# Minibinder mutations against an Enterococcus HTH LytTR-type domain-containing protein

Target sequence: MRIKFGIDNHIAQDTVKVTAHSSCEKTWGRIKEAILTTEQTIVVIDAKTNKKVSRLLSDVSSIESKEQMCHVVFTSNERYLLAVRLKIVEKQFTSYGFVRINISTLVNRSFIKAFRSTDNARVEIEMKNGSKFIVNRHYVKKFKEMWV

Starting binder, 75 residues: SRVLRIIFRDGKPTMRAIVDVETEDGEKRRYIVEIYKYPPSLSEANLAAIVNAAVLEANGGKRIKEFNLTFTELN

Folding the sequences together gives this model.
């Protein structure tokens, strides 16, 4: 894939125009996802200071439901809190590459370093930050479909 | 191995991604992704998403059993 940037002052000031050869159509959704994620933020709570912090969504590795709270884990391994139910978080961020892998966990598919199917019809995942997860049987089909 | 190129600007490659894939039919594939002039303002997640898109296109929609992605900075 070759990406070239160009300036076009004939389009609106708040607009980015993306054009591609027709052979890219089947990958267009992933290209759109990468571009849209660049600007998206998430407001999280620093548990140490109890202050709200705006962070880039593209820096989030995983979102884990624990004890009625979501824990937002960044690529740096920093953890923040999010007082929103995981189901709502899933709906909000599915278009930004977050995939449900079990009842308590969303992962950012762009930070999956490796995955391997196991003998028990599950998938083992290693994230770039070293975190490891299991995709439970119920979620394996949908997880693999997002990698086709 | 197959070599793929992601070119942000003309020049020399500044990053390499090695992607090892085993398909569900047991075929092992290596993609070497050369990344030219990676802009620092682009996050690692967005770069990985672009690399993944390129590899999945080259892999032709085959189901993947195992996947491994490694980035290396080039001097």
């Amino acid at each position: 894939m070759r990406i070239k940037f160009g300036i076009d002052n004939h389009i609106a000031q708040d607009t980015v125009k993306v054009t591609a050869h027709s052979s890219c159509e089947k990958t267009w959704g992933r290209i759109k996802e990468a571009i849209l994620t660049t600007e998206q933020t998430i407001v999280v709570i620093d548990a140490k200071t109890n202050k709200k912090v705006s962070r880039l969504l593209s820096d989030v590795s995983s979102i884990e439901s624990k004890e009625q709270m979501c824990h937002v884990v960044f690529t740096s391994n920093e953890r923040y809190l999010l007082a929103v139910r995981l189901k709502i978080v899933e709906k909000q961020f599915t278009s930004y590459g977050f995939v449900r892998i079990n009842i308590s966990t969303l992962v950012n598919r762009s930070f999956i370093k490796a995955f391997r199917s196991t003998d028990n019809a599950r998938v083992e995942i290693e994230m770039k930050n070293g975190s490891k997860f299991i995709v439970n049987r119920h979620y394996v089909k949908k997880f693999k479909e997002m990698w086709v | 191995s197959r070599v793929l190129r992601i070119i942000f600007r003309d020049g020399k490659p500044t990053m390499r991604a090695i992607v090892d894939v085993e398909t569900e039919d047991g075929e092992k594939r290596r993609y070497i992704v050369e990344i030219y002039k990676y802009p620092p303002s682009l996050s690692e997640a967005n770069l990985a998403a672009i690399v993944n898109a390129a590899v999945l296109e080259a892999n032709g929609g085959k189901r993947i059993k195992e996947f491994n992605l490694t980035f290396t900075e080039l001097n």

The binder's first helix lies against the target's T27, R30, A34, T38 and W147. Its fourth strand pairs with the target strand from K113 to S117, and its first strand meets the target's N-terminus.

Structures and changes in binding here are all computed, not measured. Each mutant is compared with the template, the best design up to that point. Mutations always refer to the binder.

## N52→I

N52→I is predicted to be a severely compromised binder. N52, on the helix, rests against target W147. Isoleucine would seem to suit an aromatic neighbour, but the mutant has no reliable pose, so the contacts leave the loss unexplained.

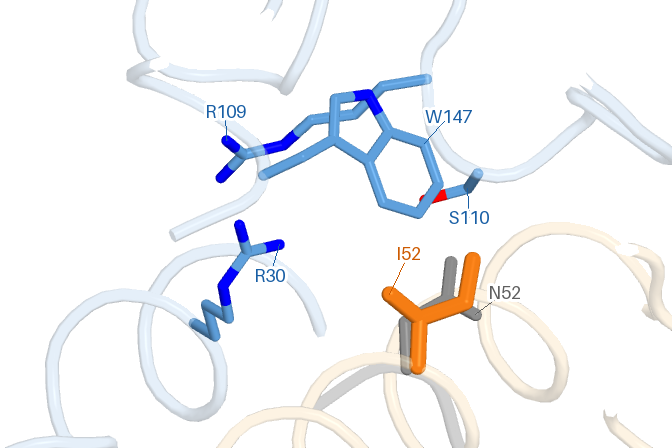
N52→I overlaid on the template's pose near target W147, with the old side chain gray, the new one orange and target residues blue. The close-ups each come from a single predicted structure, whose polar contacts are dashed; some don't hold up in repeat predictions, and the text doesn't count them.

## L42→I + F67→W

The predicted affinity of L42→I + F67→W drops sharply. Loop residue L42 only grazes target T38, while F67, on the fourth strand, nestles against target K113, F115 and W147. Tryptophan may be too bulky there, though the placement is uncertain and neither mutation is isolated.

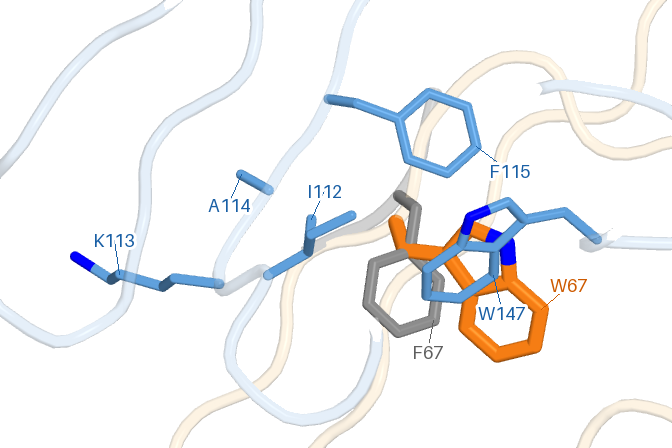
F67→W overlaid on the template's pose near target K113, F115 and W147.

## I7→W + F8→V + N46→M + E66→V

Engineered into the template, I7→W + F8→V + N46→M + E66→V greatly loosens modelled binding. In the template, I7, F8 and E66 lie against target R2, F5 and R116 respectively, and N46 hydrogen-bonds to target T38. Methionine is a poor substitute in that bond, but without a dependable pose no cause stands out.

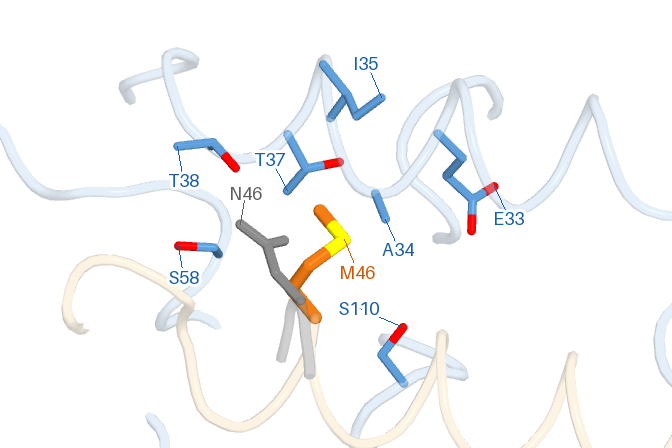
N46→M overlaid on the template's pose near target A34, T37 and T38.

## R5→V + E44→K

R5→V + E44→K weakens predicted binding considerably, and the docking becomes uncertain. R5, on the first strand, merely brushes target M1 and R2. E44, on the helix, forms a salt bridge with target K128, so putting a like charge there is the likelier culprit.

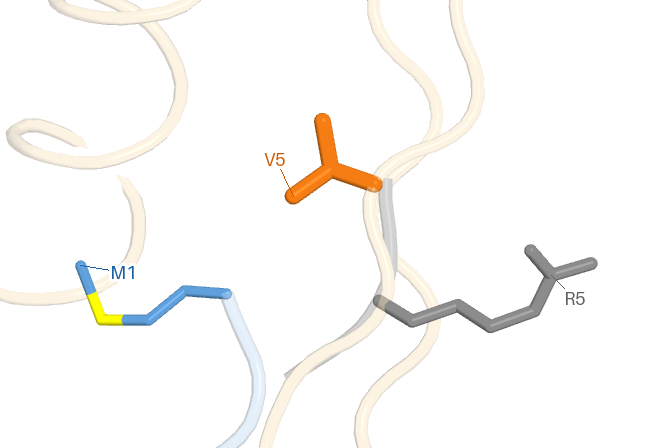
R5→V overlaid on the template's pose near target M1.

## K65→R

With K65→R, the binder is expected to hold the target about as strongly as before, and the template stays. Arginine keeps the backbone pairing with target S117 but loses a further hydrogen bond to it. Elsewhere, L56 reaches target V148 and N52 leaves target W147. Main-chain pairing probably matters most at this position.

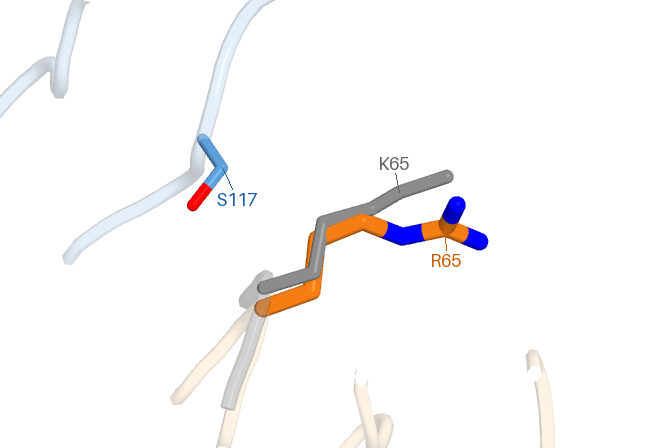
K65→R beside target S117.

## E44→A

If E44→A is applied, predicted binding falls steeply and no convincing pose remains. Alanine cannot form the salt bridge with target K128. Since this mutation stands alone, it suggests that the glutamate helps anchor the helix.

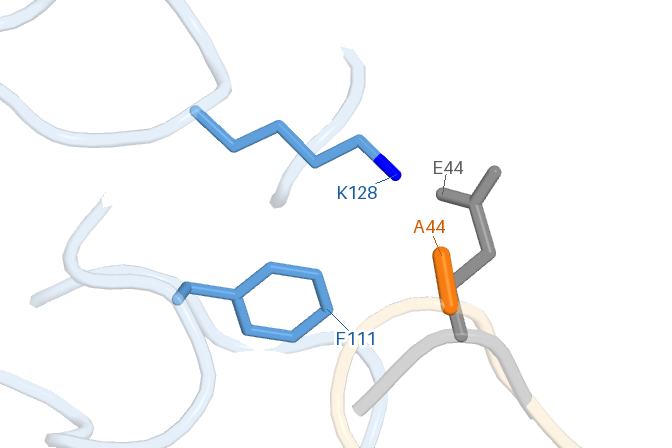
E44→A overlaid on the template's pose near target F111 and K128.

## L69→E

L69→E behaves as a much poorer binder in the model, with no settled pose. L69 pairs with target K113 through its backbone, which glutamate could also do. The contacts offer no explanation, though an acid may be unwelcome near backbone carbonyls at the strand's edge.

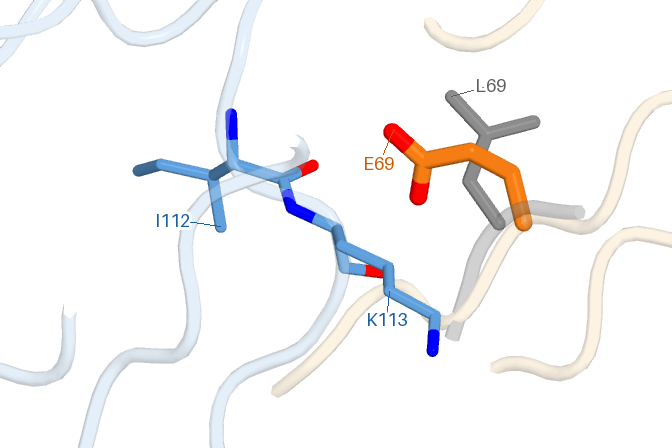
L69→E overlaid on the template's pose near target I112 and K113.

## I7→F + N46→E

The computed affinity of I7→F + N46→E decreases. I7 lies against target R2 and pairs with the backbone of target I3, and N46 bonds to target T38. The larger ring or the new charge could disturb these contacts, but the pose is too uncertain to tell.

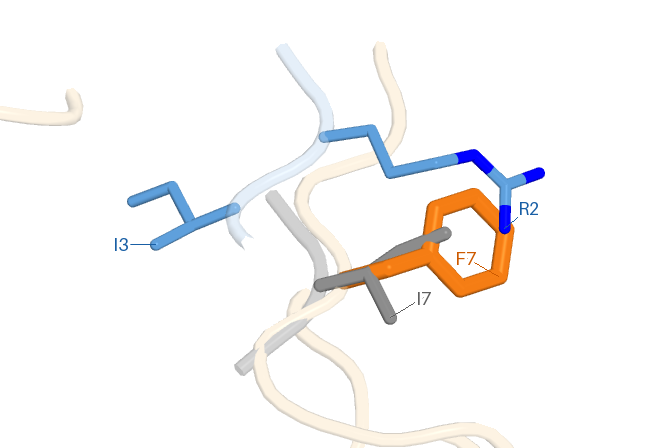
I7→F near target R2 and I3.

## R5→F + I7→Y + N46→Q + L56→V

Introducing R5→F + I7→Y + N46→Q + L56→V loosens predicted binding. Besides adding rings to the first strand, it lengthens the amide facing target T38 and shortens L56, which lies against target R30 and W147. Valine may fall short of them, although no trustworthy pose confirms this.

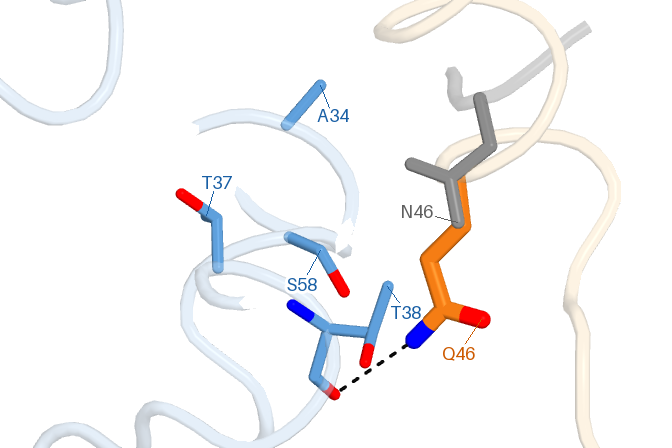
N46→Q near target A34, T37 and T38.

## N46→T + K65→Q

N46→T + K65→Q greatly improves predicted binding and becomes the template. T46 only lightly touches target A34 and T38, giving up the hydrogen bond, while Q65 keeps the bonds to target S117. S43 also loses its bond to target S58.

The contacts do not account for the gain. A compact residue may fit position 46 better, since mutants carrying methionine, glutamate or glutamine there fare poorly, but none of these is tested alone.

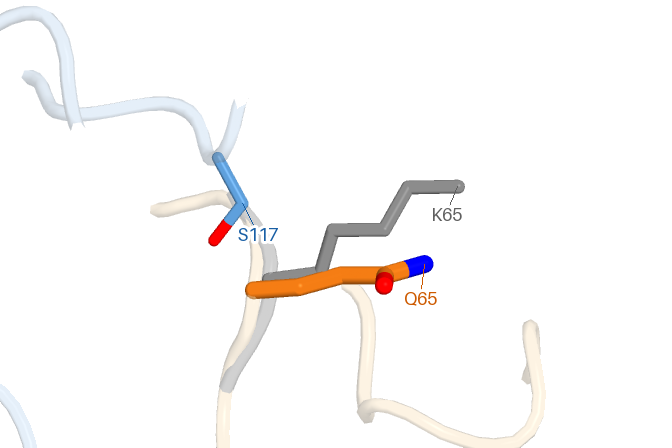
K65→Q beside target S117.

## I7→L + A49→D + L56→K + E57→M

Edited by I7→L + A49→D + L56→K + E57→M, the binder is expected to bind far less strongly. Yet L7 extends the backbone pairing to target K4, D49 hydrogen-bonds to target S110, and M57 reaches target M1 and C24.

K56 keeps target W147 and bonds to the backbone of target V148, but brings a positive charge close to target R30, with which A53 loses contact. That repulsion may outweigh the additions.

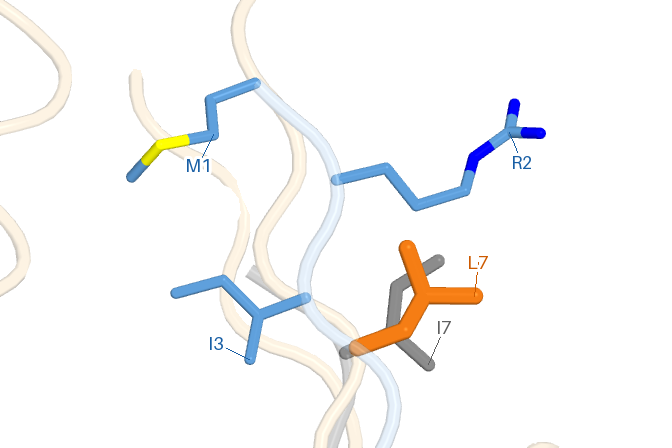
I7→L beside target M1, R2 and I3.

## N52→I again

When N52→I is applied to the current template, predicted binding goes up, and the mutation is carried forward. Like asparagine, I52 lies against target W147, probably offering the ring a better nonpolar partner. T46 now hydrogen-bonds to target T38 and D10 forms a salt bridge with target K4, although R5 nears the like-charged target R2.

The same mutation fares badly in the starting design, so its effect depends on the background, here N46→T + K65→Q.

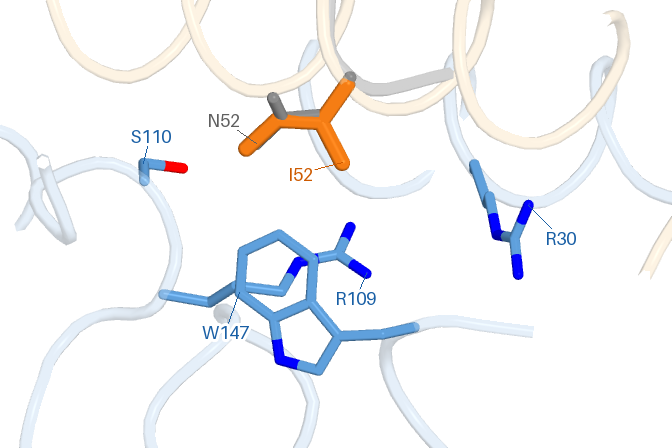
N52→I near target R109, S110 and W147.

## I52→Y + E57→N

I52→Y + E57→N is modelled as a heavily compromised binder. Y52 keeps target W147, touches target S110 and bonds to the backbone of target I112. The shorter N57 loses contact with target M1 and the hydrogen bond to target T27. T46 also releases target T38, and first-strand contacts thin out, so the bulky ring may be shifting the binder.

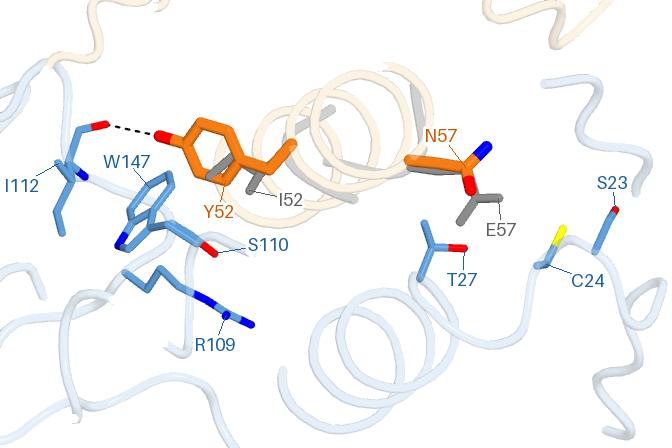
I52→Y + E57→N near target T27, S110, I112 and W147.

## I7→Y + A49→N + Q65→K + L69→K

Predicted affinity increases with I7→Y + A49→N + Q65→K + L69→K, which becomes the template. N49, on the helix, stays against target A34 and adds a hydrogen bond to target S110. K69 keeps its pairing with target K113 and bonds to the backbone of target I112, where lysine can donate a hydrogen and glutamate cannot. The restored K65 retains the bonds to target S117, and I64 gains one to target K144.

Meanwhile, Y7 only skims the target's N-terminus, and the first strand's backbone pairing is lost. The new polar contacts plausibly compensate, but no single mutation can take the credit.

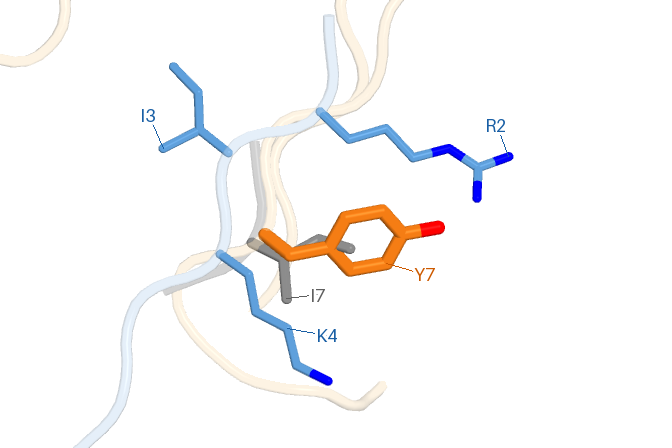
I7→Y beside target R2, I3 and K4.

## Y7→F + E44→L + I64→L + F67→L

Built into the template, Y7→F + E44→L + I64→L + F67→L drastically loosens predicted binding and leaves no credible pose. Y7 has little contact to lose. However, leucines remove the salt bridge to target K128, reshape the loop contact with target F115 and take away the ring lying against target F115 and W147. Any of these could contribute.

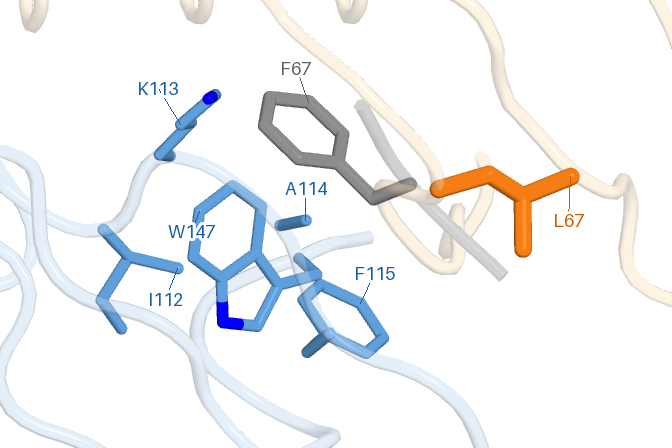
F67→L overlaid on the template's pose near target F115 and W147.

## R5→Q + L56→M + I64→V + K65→H

R5→Q + L56→M + I64→V + K65→H strongly weakens computed binding. In the template, R5 is peripheral, L56 meets target W147, I64 meets target F115 and K65 pairs with target S117. Even conservative swaps may spoil the fit around those rings, but the docking is too uncertain to show it.

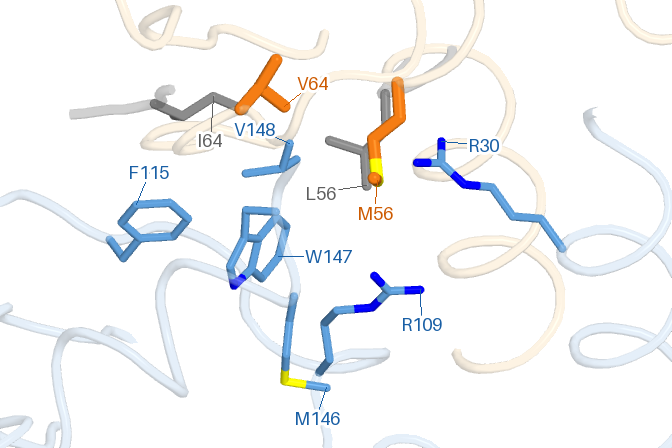
L56→M + I64→V overlaid on the template's pose near target F115 and W147.

## F8→A + D10→E + E44→Q + R63→D

With F8→A + D10→E + E44→Q + R63→D, the binder is predicted to bind less strongly. A8 loses the ring's contact with target F5, and neutral Q44 loses the salt bridge, only grazing target F111 and K128. In the loops, E10 makes no lasting contact and D63 just brushes target V148. The changes at 8 and 44 are the likelier causes.

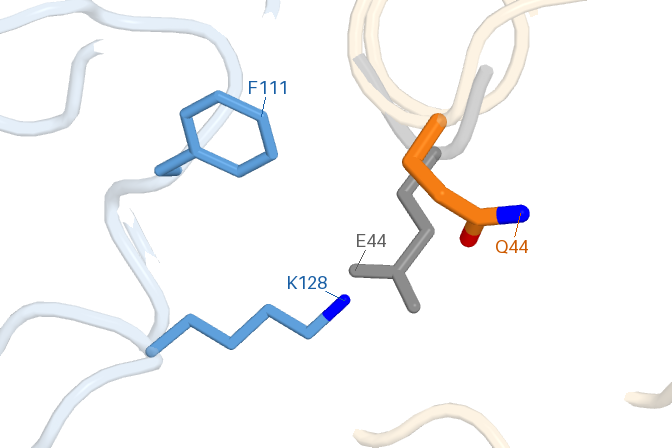
E44→Q beside target F111 and K128.

## The resulting design

The best design carries I7→Y + N46→T + A49→N + N52→I + L69→K, with position 65 back at lysine. It is predicted to bind far better than the starting binder, with a confidently modelled interface.

Final sequence: SRVLRIYFRDGKPTMRAIVDVETEDGEKRRYIVEIYKYPPSLSEATLANIVIAAVLEANGGKRIKEFNKTFTELN

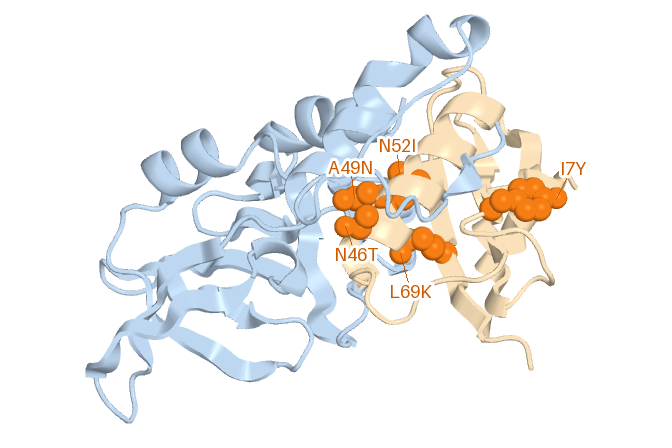
The final complex, with the target pale blue, the binder pale orange and side chains that differ from the start as orange spheres.

## What the target wants

The predictions favor a helix anchored by E44 against target K128, with compact hydrogen-bonding residues, T46 and N49, facing target T38 and S110. Nonpolar I52, L56, I64 and F67 cover target W147 and F115, although isoleucine at 52 helps only in the later background. Binder residues 65 to 69 pair with the target strand, with lysine, glutamine or arginine acceptable at 65 and lysine at 69. F8 keeps a ring against target F5, while first-strand pairing appears dispensable.

The predictions most clearly disfavor removing the acid at 44 or adding one at 69. Evidence from combined mutations also cautions against long side chains at 46, tyrosine at 52, a positive charge at 56 near target R30, and replacing F67.